# A nanobody interface with a DUF2147 domain-containing protein

The target was a protein containing DUF2147, a domain of unknown function. Its site combined strand residues K110, Y112, I131, F134, Y135 and R136 with loop residues D33, E34, N108 and P133.

Target sequence: MHKRSWIALALAAATSAAMAQATPQGLWRTIDDETGKEKSLVRIVDNAGVFGGRIEKLLDPSKQDAKCDKCSDARKGQPVLGMTIIENVRKNADEPYWDGGTILDPNNGKSYRVRLTPKDGGKTLEVRGFIGPFYRNQTWQRVE

Starting nanobody sequence: EVQLVESGGGLVQAGGSLRLSCVASGISIKYAPLAWYRQPPGNERDWVATILEDQIAYADSVKGRFTVSRDNAKNTLYLQMNSLEPEDTATYYCWDYFRDIWGQGTLVTVSS

The predicted pose of the binder on its target:
């Protein structure tokens, strides 16, 4: 294959859209790790490379009026429904994930450094929250 | 409604062993990040060990002598303490990171 044929293969790959990395943007169903029950729908949006996420829907009928009583910032006492919980996440320059931001747990009011990794062709999202050198993973299911 | 209750403390000679228990209610220890701390007499609480799922870390002063484990069926966290030294004398506490809940503590006294 000539040098120009190699360039044509690169262009063909670009035009076929072969395996553009899925992004965290979308609507995601979350699960409560302890109960296994559906918890919320979180909408993640890409604002010029800065990803943020808010709780768009609460799926537990008993929690519709929940507030972040334990939050320590402006979110203290505010409704959990509609709350921004993911902030300042960006594509890692070298790795197939998004990080550099935080995720809030409205139940305990704590914020954690977070890594978001689309998996399964973008059908799931691995949400990794960091606790010092330790971490805990959740798997969210794409709705949109 | 969440409680952590430590037990198993007591008087032991240097070189001896004790096993502490932390029984949890209102949470599942399988999923919670839990830690052991200790407070020597007249001093501040010092971190001893942390467990999150299969991830465990120890303070340098206890590595090789102390082992954290859990029994998910009994909802109990353990601290096995071997080769005890007088400087291990302290009140030992179990702590839930997510909820900032402490147990009441169990006293360990290591005599020479």
């Amino acid at each position: 294959m000539h040098k120009r044929s190699w360039i044509a293969l690169a262009l063909a790959a670009a035009t076929s859209a072969a395996m553009a990395q899925a992004t965290p943007q979308g609507l995601w169903r979350t699960i409560d790790d302890e109960t296994g029950k559906e918890k919320s729908l979180v909408r993640i949006v890409d604002n010029a490379g800065v990803f943020g996420g808010r709780i768009e829907k609460l799926l537990d009928p008993s929690k519709q009026d929940a507030k972040c009583d334990k939050c320590s910032d402006a979110r203290k006492g505010q409704p959990v429904l509609g709350m921004t919980i993911i902030e300042n996440v960006r594509k890692n320059a070298d790795e197939p994930y998004w990080d550099g931001g935080t995720i809030l747990d409205p139940n305990n009011g704590k914020s954690y450094r977070v890594r978001l990794t689309p998996k399964d062709g973008g059908k799931t999202l691995e949400v990794r929250g960091f606790i010092g050198p330790f971490y805990r993973n959740q798997t969210w299911q794409r709705v949109e | 409604e969440v409680q952590l209750v430590e037990s198993g403390g007591g008087l032991v000679q240097a070189g001896g062993s004790l096993r502490l228990s932390c029984v949890a209610s209102g949470i599942s220890i399988k999923y919670a990040p839990l830690a052991w701390y200790r407070q020597p007499p007249g001093n501040e609480r010092d971190w001893v060990a942390t467990i999150l799922e299969d991830q465990i870390a120890y303070a340098d002063s206890v590595k090789g002598r102390f082992t954290v484990s859990r029994d998910n069926a009994k909802n109990t966290l353990y601290l096995q303490m071997n080769s005890l030294e007088p400087e291990d004398t302290a009140t030992y506490y179990c702590w839930d990171y997510f909820r900032d809940i402490w147990g009441q503590g169990t006293l360990v006294t290591v005599s020479s």

Numbering runs sequentially along each chain rather than following an antibody scheme. Nothing was measured in the laboratory: all structures and outcomes were computed. Each candidate was made from, and compared with, the best design so far, called the baseline.

At the start, the binder's CDR1 loop met the target's E34, I131 and R136, while CDR2 lay against F134 and Y135. CDR3 covered Y112 and I131 and formed salt bridges with E34 and K110.

## Charged contacts and the CDR3 aromatics

The first candidate carried R99E in CDR3, and predicted binding was far weaker. The binder's R99 had formed a salt bridge with the target's E34, whereas the variant could not be placed reliably. Setting one carboxylate opposite another probably turned attraction into repulsion.

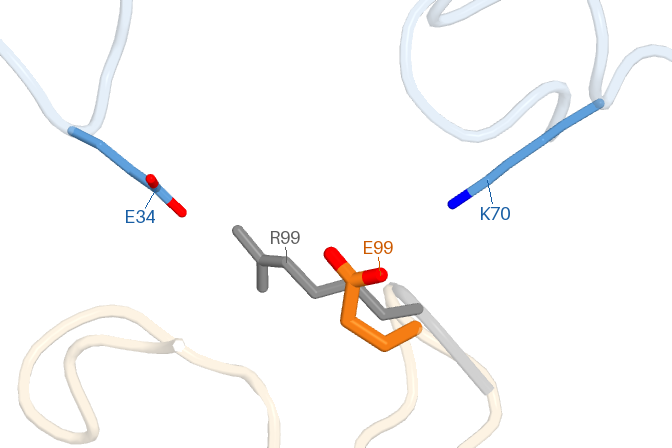
R99E near the target's E34 and K70, with the old side chain in gray, the new one in orange and target residues in blue. These views use one predicted model apiece and draw its polar contacts as dashes; the discussion ignores those that don't recur across predictions.

With Y31F in CDR1 and E53D in CDR2, computed binding went up. F31 preserved the tyrosine's contact with the target's E34 and its backbone hydrogen bond to R136. E53 had only grazed R136, but the shorter D53 formed a salt bridge with it, while the binder's F98 lost contact with that arginine. The bridge was a plausible source of the gain, although neither edit was tested alone. Both entered the baseline.

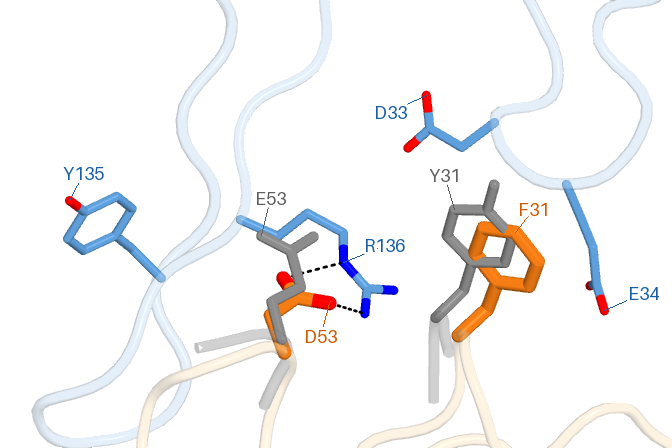
Y31F and E53D beside the target's D33, E34, Y135 and R136.

The combination of D53W, Y97M and F98L was strongly disfavored by the calculation. It removed the acid paired with the target's R136, the CDR3 tyrosine lying against K110, Y112 and I131, and the neighboring ring on I131. No dependable pose emerged, and the loss could not be assigned to any one edit.

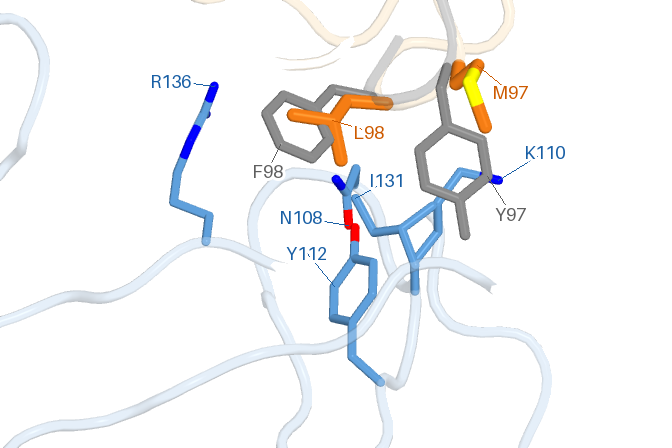
F98L and Y97M laid onto the earlier design's pose, near the target's K110, Y112 and I131.

A57G in CDR2 left predicted binding about the same. Alanine had rested against the target's F134, which glycine scarcely reached, and the model gained a bridge between R99 and E34. The methyl group appeared to contribute little, but the baseline retained it.

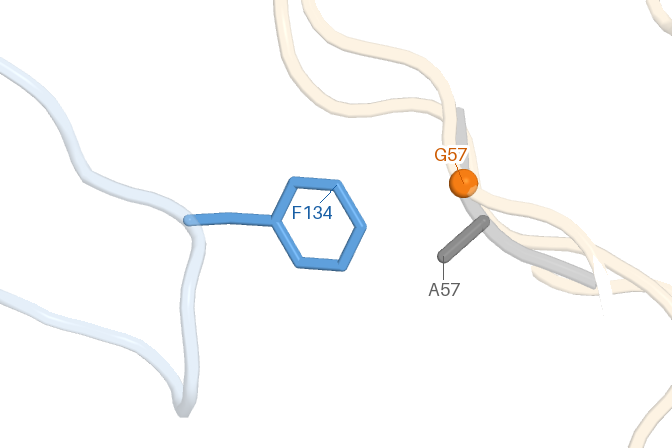
A57G next to the target's F134.

When D53W, Q55M and F98M were combined, computed binding fell sharply. The binder's Q55 had touched the target's F134 and hydrogen-bonded to the backbone of Y135, a polar role that methionine fills poorly. The acid facing R136 and the ring on I131 were also gone. Without a trustworthy pose, these losses could not be separated.

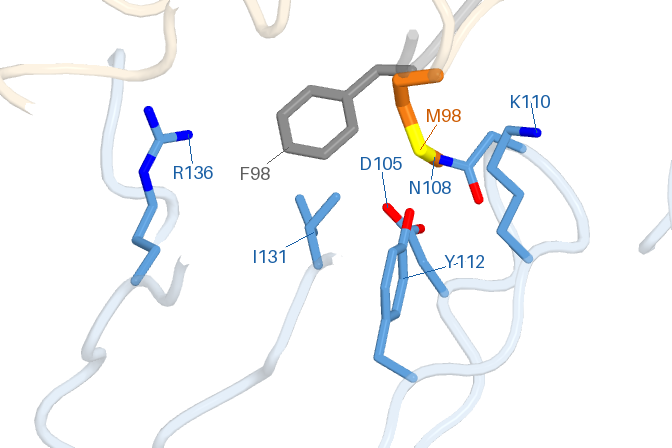
F98M laid onto the earlier design's pose, near the target's Y112, I131 and R136.

S28K in CDR1, together with Y97E, produced no appreciable change in predicted binding. S28 had brushed the target's E34, and K28 found no steady partner. E97 gave up the tyrosine's packing against K110, Y112 and I131 but made a backbone hydrogen bond to K110, while the binder's L52 gained contact with I131. These exchanges may have offset one another, and neither edit was kept.

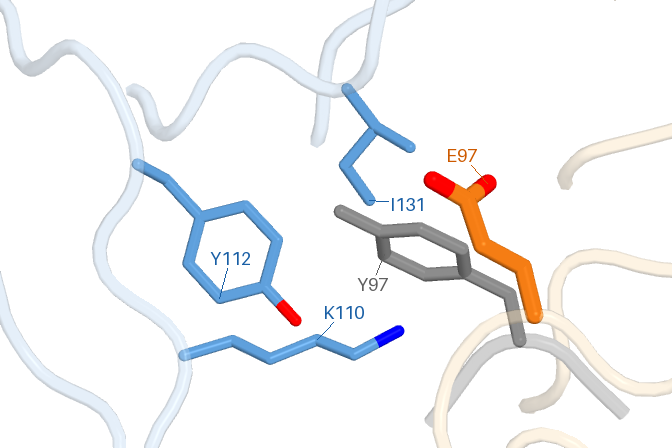
Y97E facing the target's K110, Y112 and I131.

For Y97F, predicted binding was weaker. Phenylalanine touched the same target residues, K110, Y112 and I131, and R99 gained its bridge to E34, so the contacts did not explain the decline. The missing hydroxyl suggested that some polarity suited this position beside a lysine.

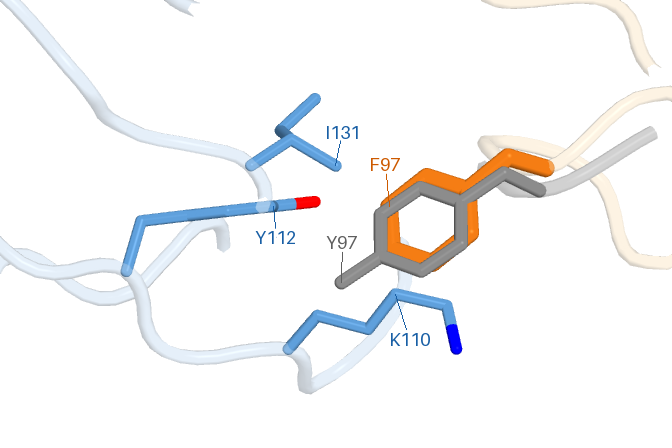
Y97F with the target's K110, Y112 and I131.

## CDR2 around the target's F134

The calculation favored the next candidate, which joined S28K with T50S and I56L in CDR2. K28 again lacked a steady contact, S50 lay against the target's F134 as threonine had, and L56 remained as marginal to that ring as isoleucine. The binder's L52 exchanged contact with Y135 for contact with I131. CDR2 may have settled differently around F134, but no single edit could be credited. All three were carried forward.

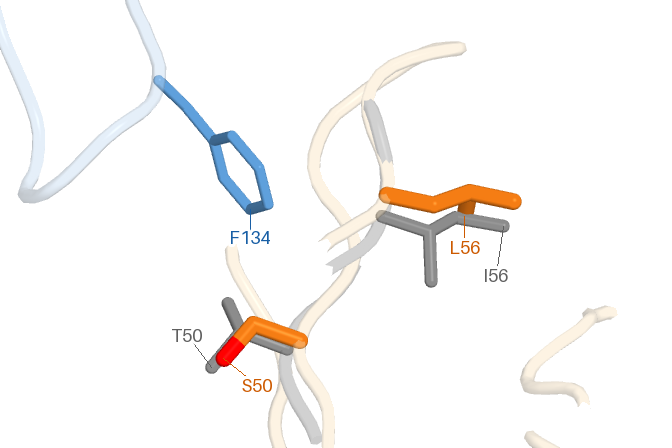
T50S and I56L around the target's F134.

Computed binding was essentially unchanged by L56V. Both side chains only skimmed the target's F134, consistent with a peripheral position where a small difference in size mattered little. Leucine stayed.

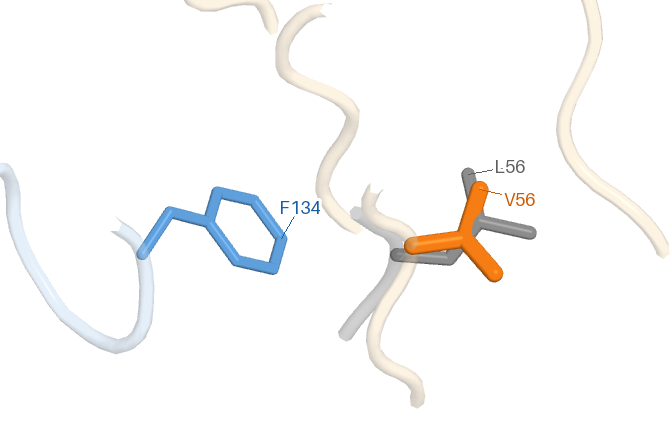
L56V near the target's F134.

## CDR3 along the target's K110, Y112 and I131

F98G made predicted binding much weaker. The phenylalanine had covered the target's Y112 and I131, whereas glycine made only glancing contact with N108, K110 and Y112. The binder's D100 also lost its salt bridge to K110. The ring probably both buried hydrophobic surface and steadied the loop, neither of which the small, flexible glycine could do.

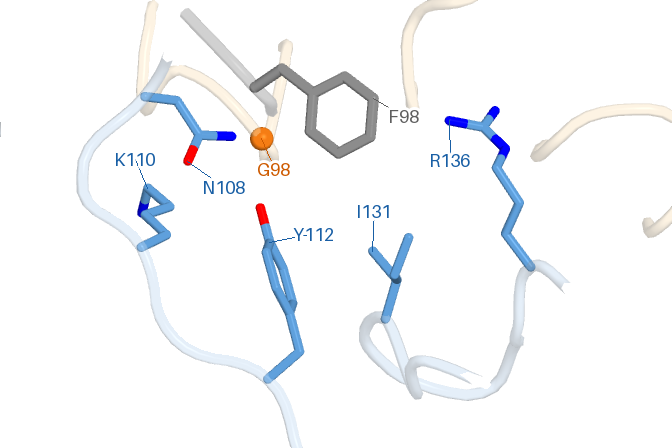
F98G opposite the target's N108, K110, Y112 and I131.

The calculation was indifferent to Y97H. Histidine kept the contact with the target's I131 but lost Y112, and the binder's F98 gained a backbone hydrogen bond to N108. Tolerance of this polar ring fitted the idea that position 97 needed more than hydrophobic bulk. Tyrosine remained in the baseline.

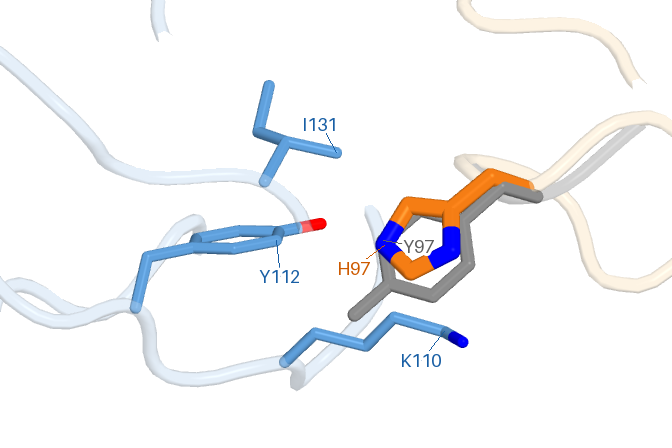
Y97H beside the target's K110, Y112 and I131.

Y97E combined with the reversions F31Y and S50T sent computed binding far down. Positions 31 and 50 kept their contacts. E97 lost the target's Y112, still touched I131, and formed a salt bridge and a backbone hydrogen bond with K110. The binder's F98 gained a backbone bond to N108, while L52 left I131.

The new polar contacts gave no explanation for so large a loss. Since Y97E had been tolerated in an earlier combination, the reversions may have contributed, but this was not isolated.

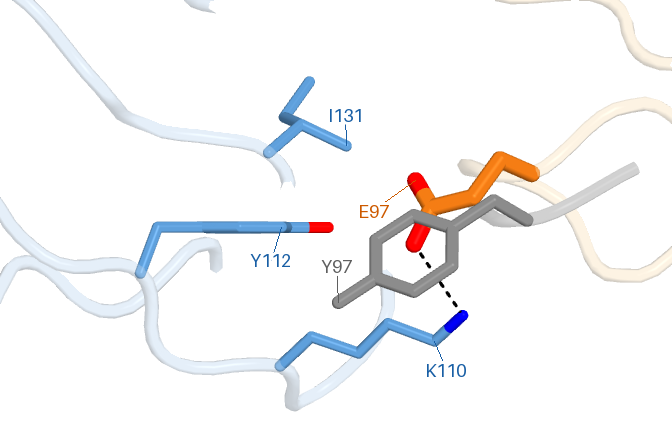
Y97E near the target's K110, Y112 and I131.

## CDR1 and CDR2 along the target's I131 to R136

With P33M in CDR1, predicted binding was stronger. Proline had touched the target's I131, and methionine extended that contact to F134, while the binder's L52 withdrew from I131. The longer, flexible side chain probably filled the space between these hydrophobic residues more completely. This candidate became the baseline.

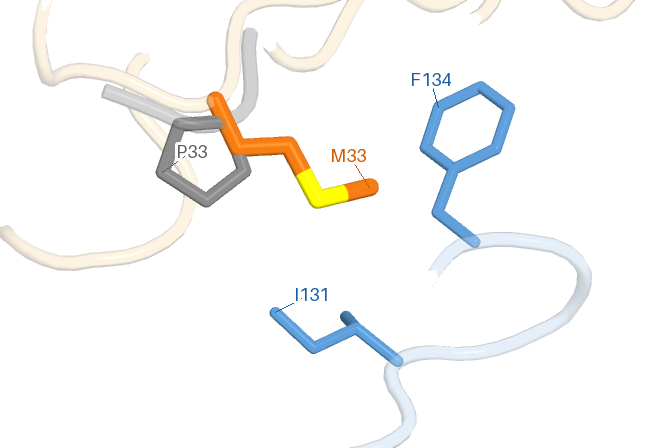
P33M with the target's I131 and F134.

Q55W was heavily disfavored by the calculation. Tryptophan lay against the target's F134 and Y135 but lost glutamine's hydrogen bond to the Y135 backbone. The binder's L52 shifted from R136 to I131, and Y97 lost contact with K110. Added aromatic surface apparently could not replace a well-placed amide, and its bulk may have disturbed the fit.

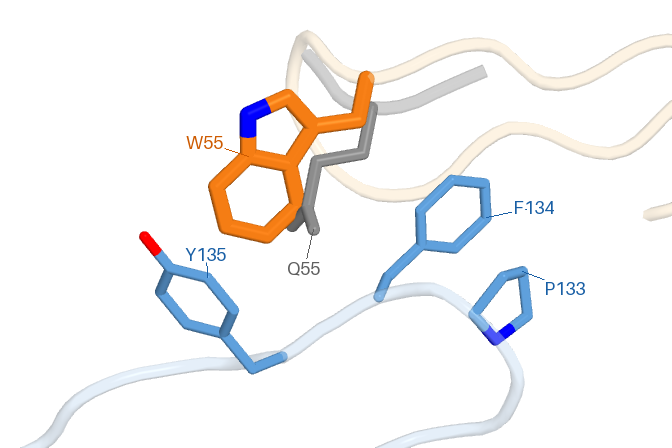
Q55W beside the target's P133, F134 and Y135.

Computed binding dropped steeply for F31N, Y97M and F98L together. F31 had contacted the target's D33 and E34, with a backbone bond to R136, while the CDR3 rings had covered the K110, Y112 and I131 patch. The variant had no convincing placement. Removing these rings at once probably cost too much packing, though their individual shares were unknown.

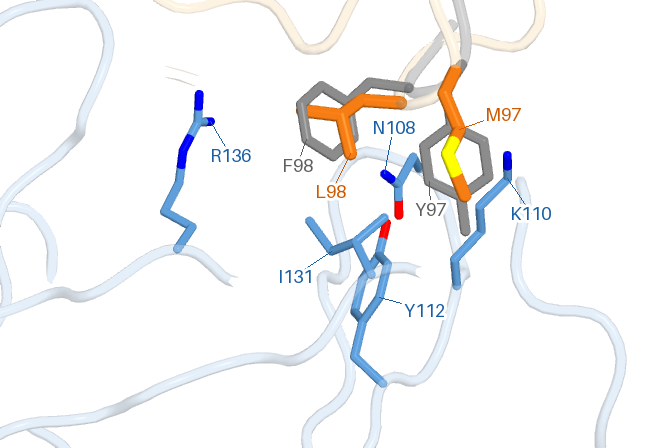
F98L and Y97M near the target's K110, Y112 and I131.

Pairing L52F with L56M gave weaker predicted binding. F52 added the target's I131 and Y135 to leucine's contacts with F134 and R136, while M56 stayed at the fringe of F134. Broader contact therefore brought no benefit. The ring may have crowded the neighboring M33, although the contacts alone did not establish a cause.

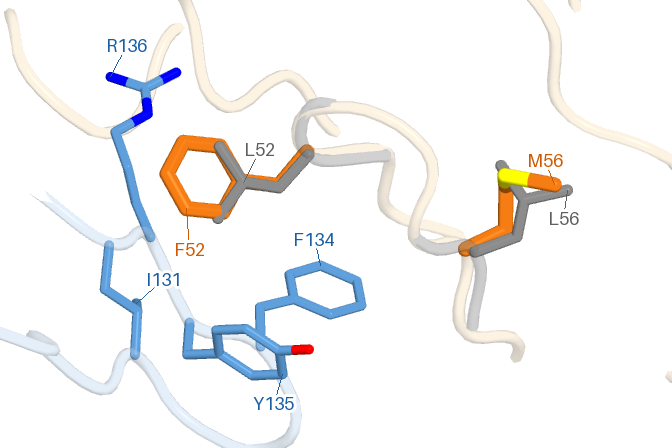
L52F and L56M around the target's I131, F134, Y135 and R136.

A32R in CDR1 lowered computed binding greatly. Alanine had sat at the edge of the target's R136. Arginine formed a salt bridge with E34, but the binder's R99 lost its own bridge to that residue. The new charge seemed to displace an existing partner, and its bulk and proximity to R136 may have added a penalty.

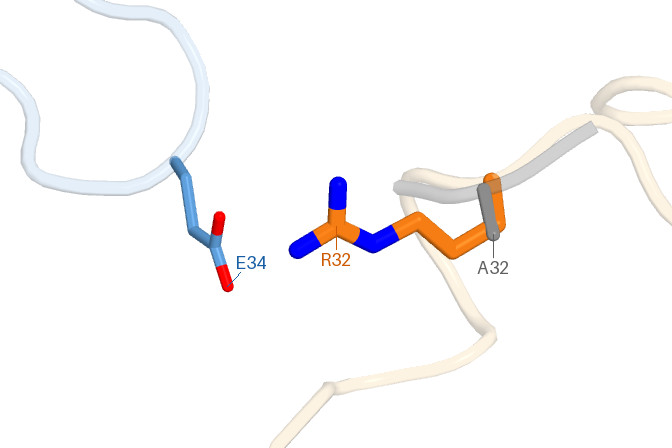
A32R facing the target's E34.

## The interface as a whole

The best design overall was the P33M candidate, which differed from the start by S28K, Y31F, P33M, T50S, E53D and I56L. Its predicted binding was far stronger than that of the starting nanobody, and its interface was modelled with confidence.

Final sequence: EVQLVESGGGLVQAGGSLRLSCVASGIKIKFAMLAWYRQPPGNERDWVASILDDQLAYADSVKGRFTVSRDNAKNTLYLQMNSLEPEDTATYYCWDYFRDIWGQGTLVTVSS

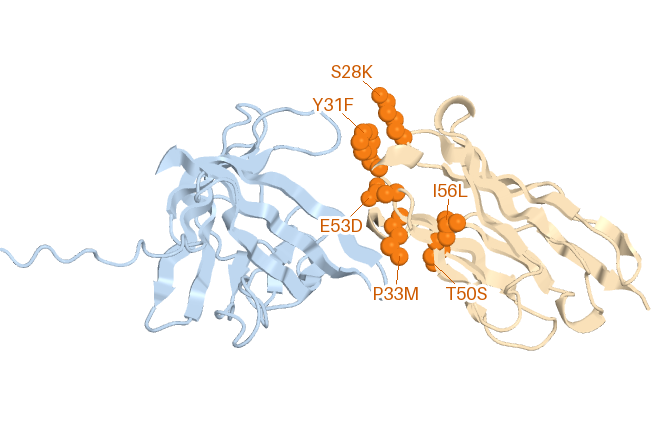
The final complex, with the target in pale blue, the binder in pale orange and the side chains that differ from the start as orange spheres.

The predictions favored hydrophobic cover for the target's Y112, I131 and F134, supplied chiefly by the binder's F98, M33 and L52, with small residues at 50 and 57. Around this core they favored complementary charges: R99 opposite E34, D53 opposite R136 and D100 opposite K110. Q55 provided an amide for the target's Y135 backbone, and F31 a ring against D33 and E34. The support was most direct for M33, Q55, F98 and R99, each tested by a single edit. Position 97 accepted the polar rings of tyrosine and histidine better than phenylalanine, while 56 and 57 tolerated small changes.

The calculations disfavored an acid at 99, glycine at 98, tryptophan at 55 and a competing arginine at 32, as well as combinations that removed several rings or enlarged position 52. On this target, they rewarded side chains that extended the hydrophobic cover while preserving the polar contacts around it.